Designing a minibinder against a Roadblock/LAMTOR2 domain

A tyrosine sits among glutamates on one helix of our target, offering an aromatic ring in an acidic neighborhood. The target is a Roadblock/LAMTOR2 domain-containing protein from Gammaproteobacteria, and our binder is a helical protein of 71 residues. Every complex here is modeled, and every binding outcome is a prediction drawn from those models, not a measurement.

The target, possibly one domain of the full protein: MSNSLHENIEVIESGYEFLLAYAAQGRESDDGSDTRATLSRMSDATVAIVTSLGDEDGEFPAVVVDDSRKAGAAIRLVLGQDKISSELVDNLNASIHLRALLTDLFLLSETGNSNQRD

The starting binder: SPIYKELMRPIMRAVLAMGPEDQKIAKKLVKEALKIMADKDLSDDEKREKVKEKIREAQDKVAERRREAAQ

Here is the predicted structure of the unmutated complex.
């Protein structure tokens, strides 16, 4: 099963874990790191989430779609830079757009906990 | 690693509960927690306890700042 909603949420959460760690490293450049690959996978996941939820009825799916578009745009802005320093990623991590999406996804986890059981 | 995934989630929750003014506290928490999780001499239980303590310390610092700001 490829790229389900659940799998794309995992990509965003795992990516955020990576970005938190990378921001703490004090790097001037992303050379030799997985930073671009991680951001690219996260960007693709935001697009997939928009597609997956774009036809859902209800207020909260619409919130997630909006936040996914905004977070995706911020990620792609960073991807457009020649060098991605730890400081740049720290600024991305602090941005309201990525934080809002992560908060949405955690809330989804709590309200759909039967889907989170192994 | 399973312990890494287990412990990063509460760290992410703690960081997301902080505001922009607490980002130095958040970065320090992440840096310290990563050192704990990478320590080969610690058992998984020791890692859990030490990371839990670091989260509590960070949350206490944030709570103190918020109380002072509310005065």

That tyrosine is Y16, and the binder's first helix lays M12 and L16 against it, with M8, R9 and R13 extending the contact. From the binder's second helix, Q23, K27, V30 and L34 also meet the target. We compare each mutant with the incumbent, the best design so far.

What is your best estimate: do K5R and V30A together strengthen, weaken or preserve binding? They weaken it, by this estimate. Binder K5 only grazes target S14, whereas V30 rests on target L20. Shortening the valine may cost a hydrophobic contact, but the mutant cannot be placed reliably, and neither mutation is tested alone. We keep the starting design.

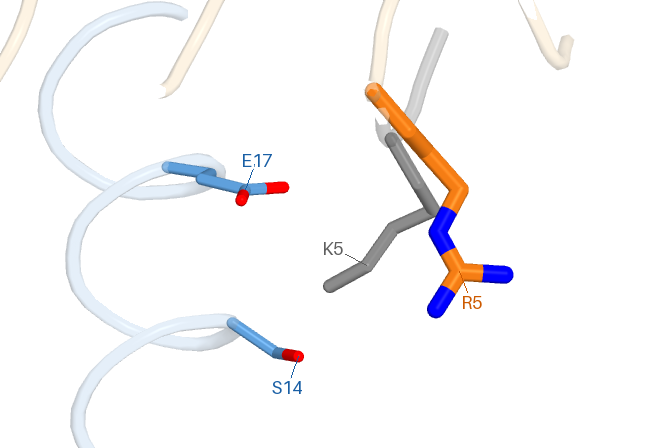
K5R is shown near target S14 and E17, with the old side chain gray, the new one orange and target residues blue. In every panel, a dashed line is a polar contact in that particular model; the text goes by what most predictions agree on, which may be fewer bonds.

Is the L16M mutant predicted to be the better binder? No, predicted worse. Leucine lies against target Y16, R99, L102 and F106, with a backbone hydrogen bond to R99. Methionine keeps all of these, so the contacts do not explain the loss. Perhaps the branched, less flexible leucine fits more snugly.

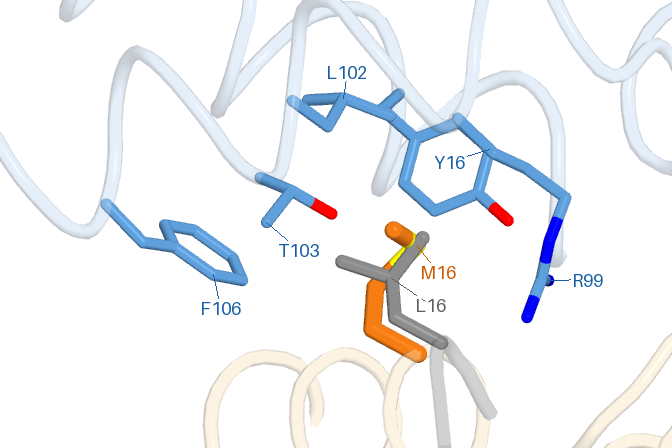
L16M is shown among target Y16, R99, L102, T103 and F106.

Might R9G be expected to bind more poorly? Yes, poorer binding is expected. The arginine forms a salt bridge with target E13, leans on F106 and hydrogen-bonds to S109, while glycine merely brushes target E17. Losing those interactions is the likely cost, and glycine may also loosen the helix.

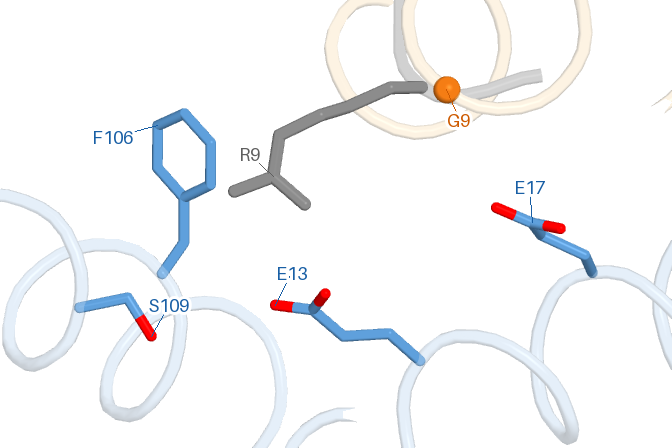
R9G is shown with target E13, E17, F106 and S109.

Would the binder do better or worse after M12L and Q23K? Worse, the prediction says. Leucine keeps the methionine's contacts with target Y16 and F106 but loses E17, and binder L16 slips off Y16. At binder position 23, lysine trades target A94 for a salt bridge with D90 and a hydrogen bond to N91. Those attractive polar contacts may not repay the lost packing, though we cannot separate the mutations. The starting design remains the incumbent.

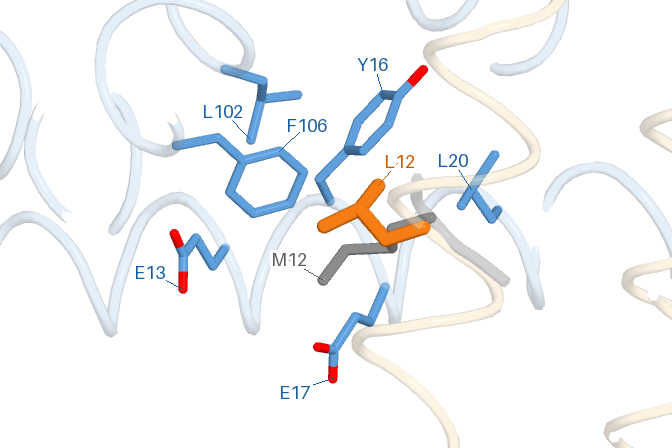
M12L is shown with target E13, Y16, E17, L20, L102 and F106.

Could you estimate whether K27R with S43T strengthens, weakens or preserves binding? It strengthens it, by this estimate. Arginine retains the lysine's salt bridge with target D90 and shifts its packing from A24 to D90. Binder Q23 also gains hydrogen bonds to that aspartate, including its backbone. Binder position 43, in a loop, has no lasting target contact either way. The richer network around D90 is a plausible cause, but the credit belongs to the pair, and both go forward.

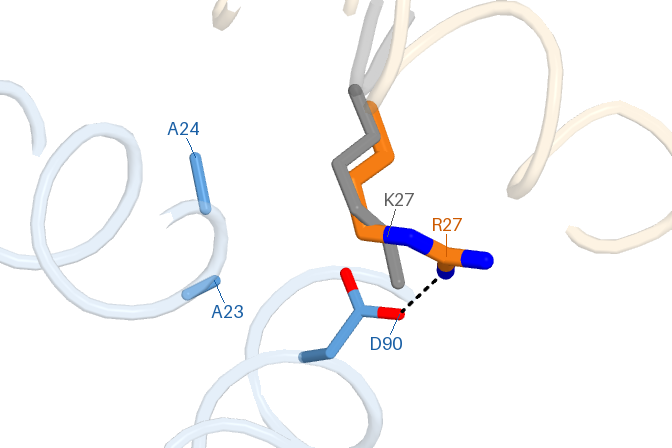
K27R is shown beside target A23, A24 and D90.

Is the mutant carrying V15Y and M18Q predicted to bind better? No, predicted far worse, so we drop it. In the incumbent, V15 and M18 both hydrogen-bond through their backbones to target R99. The mutant has no dependable bound arrangement to inspect. A bulky tyrosine might crowd the interface, or glutamine might unsettle the end of the helix.

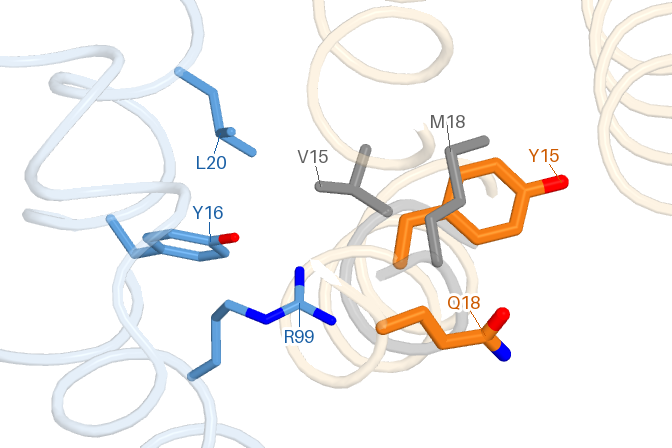
V15Y and M18Q are laid onto the earlier design's pose, with target Y16, L20 and R99.

Might M8V with G19V be expected to bind more poorly? Yes, much poorer binding is expected. Binder M8 lies against target E17, and G19 skims target R99, but where the valines would sit is uncertain. Valine has less reach than methionine and cannot readily adopt some loop conformations open to glycine, so either mutation could be responsible.

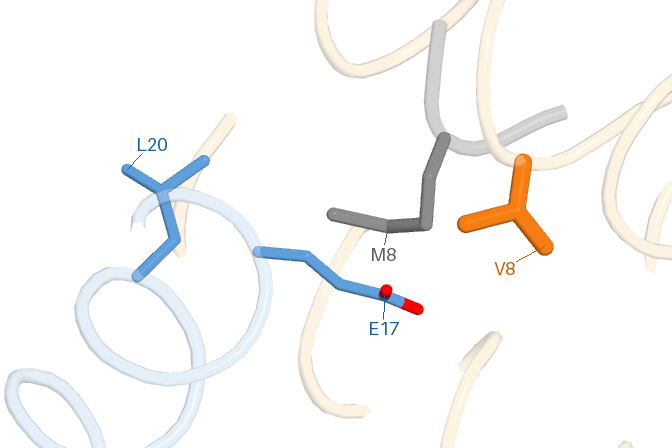
M8V is shown near target E17 and L20.

Would binding be better or worse after M12S? Far better, as predicted here. Methionine spans target Y16, E17 and F106, while serine touches only Y16. Now look at binder R9: it leaves F106, settles against E17 and adds salt bridges with target E10 and E17. Binder R13 loses its bridge to target E110, and V15 its backbone bond to target R99. It seems that a small side chain gives the nearby arginine room to engage the acidic patch, outweighing those losses. M12S joins the incumbent.

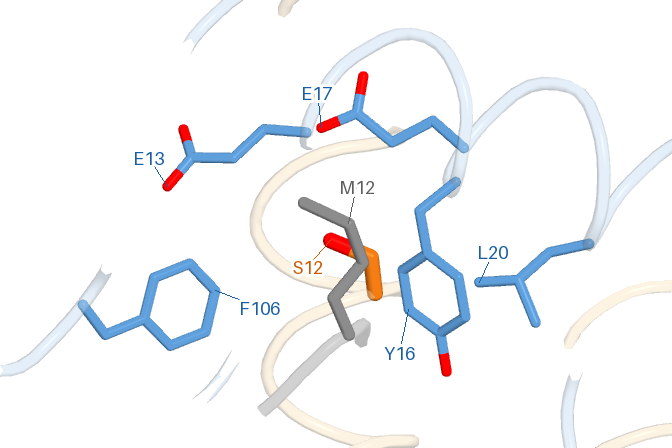
M12S is shown with target E13, Y16, E17, L20 and F106.

Is E68R predicted to give the better binder? No, predicted comparable. Neither side chain at this position on the binder's third helix holds a target contact, which probably explains why even a charge reversal matters so little. We keep the glutamate.

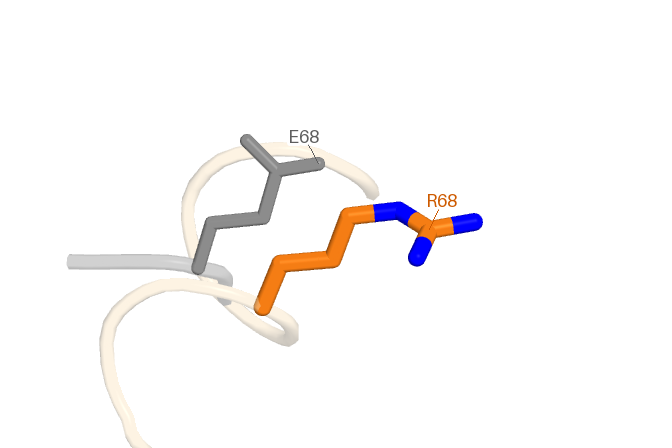
E68R is shown, with no target residue close enough to draw.

Might R9E with P20A be expected to weaken the interaction? Yes, weaker binding is expected. Binder R9 pairs with target E10, E13 and E17, whereas glutamate hardly reaches E17. Binder position 20 just brushes target A94 before and after, and Q23 gains packing there. Putting an acid among acids is the likelier problem, consistent with R9G, although the proline's loss could contribute.

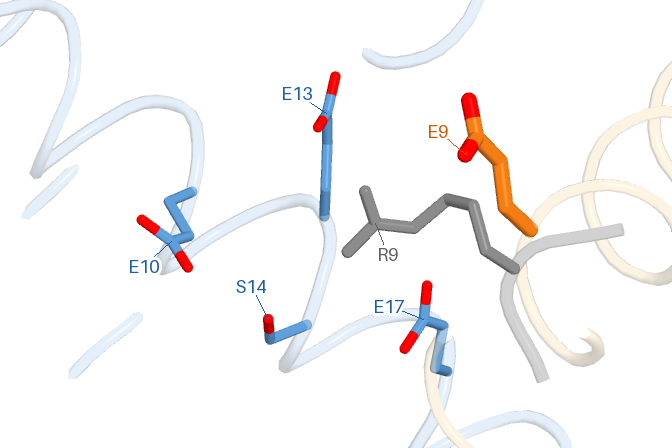
R9E is shown with target E10, E13, S14 and E17.

Would the binder fare better or worse after S12A and R27K? Neither; the prediction is similar, and the incumbent stays. Alanine touches target Y16 as serine does, and lysine preserves the salt bridge with target D90, although it no longer packs there and binder Q23 loses a hydrogen bond to D90. Unless the mutations offset each other, smallness matters more than the hydroxyl at position 12. We should also hesitate to credit arginine alone for the earlier gain involving position 27.

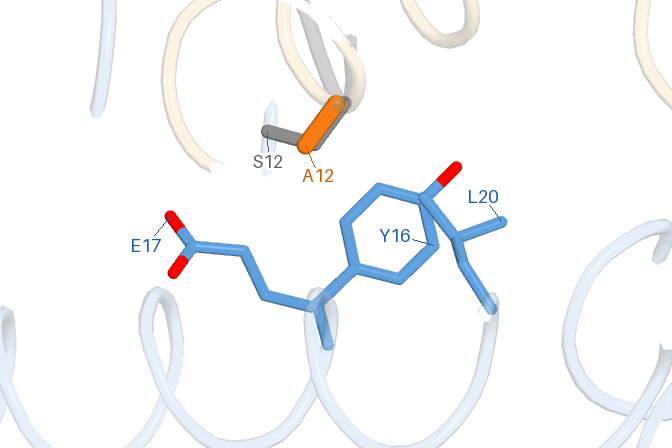
S12A is shown beside target Y16, E17 and L20.

What would you estimate for A26G with K52R: stronger, weaker or unchanged binding? Stronger, by this estimate, and both mutations enter the incumbent. Neither position, on the binder's second and third helices respectively, makes a persistent target contact before or after. Elsewhere, binder Q23 gains packing on target A94, while L16 loses target Y16 and M18 loses its backbone bond to target R99. The helices may settle differently, but these contacts do not account for the improvement.

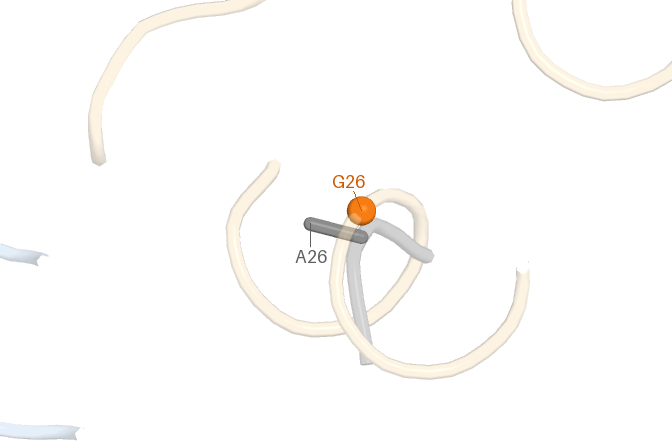
A26G is shown, with no target residue near enough to include.

Is V15P predicted to make the better binder? No, predicted far worse. The valine now rests on target L20, and with proline the model finds no convincing placement. Proline lacks the amide hydrogen a helix uses, so it may distort this stretch of the interface. Together with the tyrosine mutant, this suggests a position sensitive to shape.

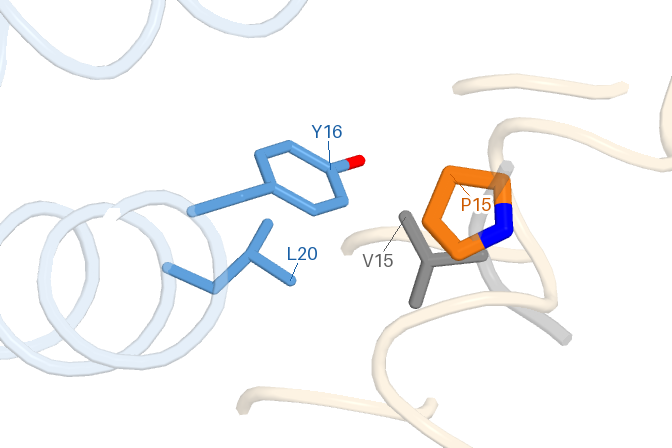
V15P is shown near target Y16 and L20.

Might the mutant with Y4V and R27H be expected to bind more poorly? Yes, poorer binding is expected. Binder Y4 has only a glancing contact with target A21, and valine holds none. Histidine gives up the salt bridge with target D90, merely skirting A23, A24 and D90, and binder V15 loses target L20. Shorter and mostly uncharged, histidine probably cannot do what lysine and arginine do, though Y4V may share the blame.

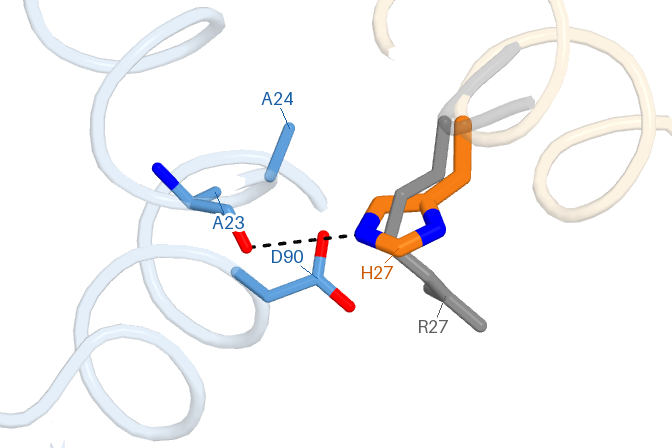
R27H is shown with target A23, A24 and D90.

Would binding be better or worse after K35E and D60A? Neither; it is predicted to be similar. These positions on the binder's second and third helices engage the target in neither version, so their charges appear to matter little. The incumbent is unchanged.

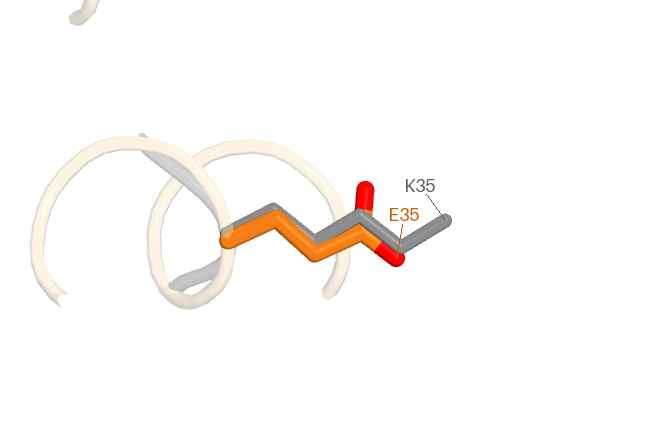
K35E is shown, with no target residue within drawing range.

Could you estimate whether K28Q with D41G strengthens, weakens or preserves binding? It preserves it, by this estimate. Binder position 28, on the second helix, and position 41, in a loop, stay without a stable target contact. Binder P20 picks up packing against target R99, apparently to little effect, and neither mutation is kept.

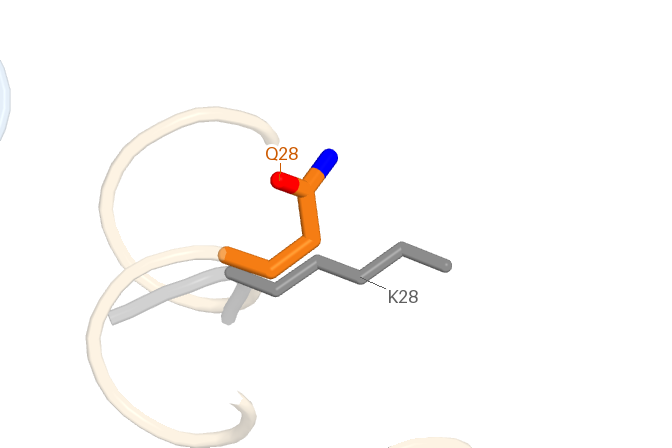
K28Q is shown, with no target residue close enough to appear.

The best design overall therefore carries M12S, A26G, K27R, S43T and K52R. It is predicted to bind far better than the start, and its interface is modeled with confidence.

Its sequence: SPIYKELMRPISRAVLAMGPEDQKIGRKLVKEALKIMADKDLTDDEKREKVREKIREAQDKVAERRREAAQ

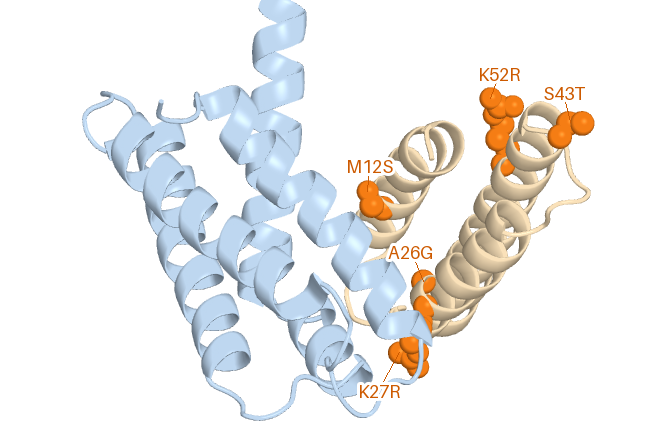
The whole final complex shows the target in pale blue and the binder in pale orange, with side chains that differ from the start as orange spheres.

So what does this target want? On the binder's first helix, the predictions favor arginine at position 9, facing target E10, E13 and E17, and a small residue at 12, serine or probably alanine, against target Y16. They favor leucine over methionine at 16, beside target R99 and L102. The best design also keeps M8 on target E17, V15 on target L20, and the untested R13 on target E13 and F106.

On the second helix, they favor a long, positive side chain at 27 for target D90, supported by hydrogen bonds from binder Q23. Hydrophobic V30 and the untested L34 cover target L20 and A21. Glycine at 26 and arginine at 52 are favored as a pair, for reasons that remain unclear.

The predictions argue against glycine at binder position 9, bulk at 12 and proline at 15. Less certainly, because these came in pairs, they also discourage an acid at 9, histidine at 27, a large ring at 15, and shorter side chains at 8 or 30. Above all, they favor meeting this target's acidic residues with positive side chains and leaving those side chains room to reach them.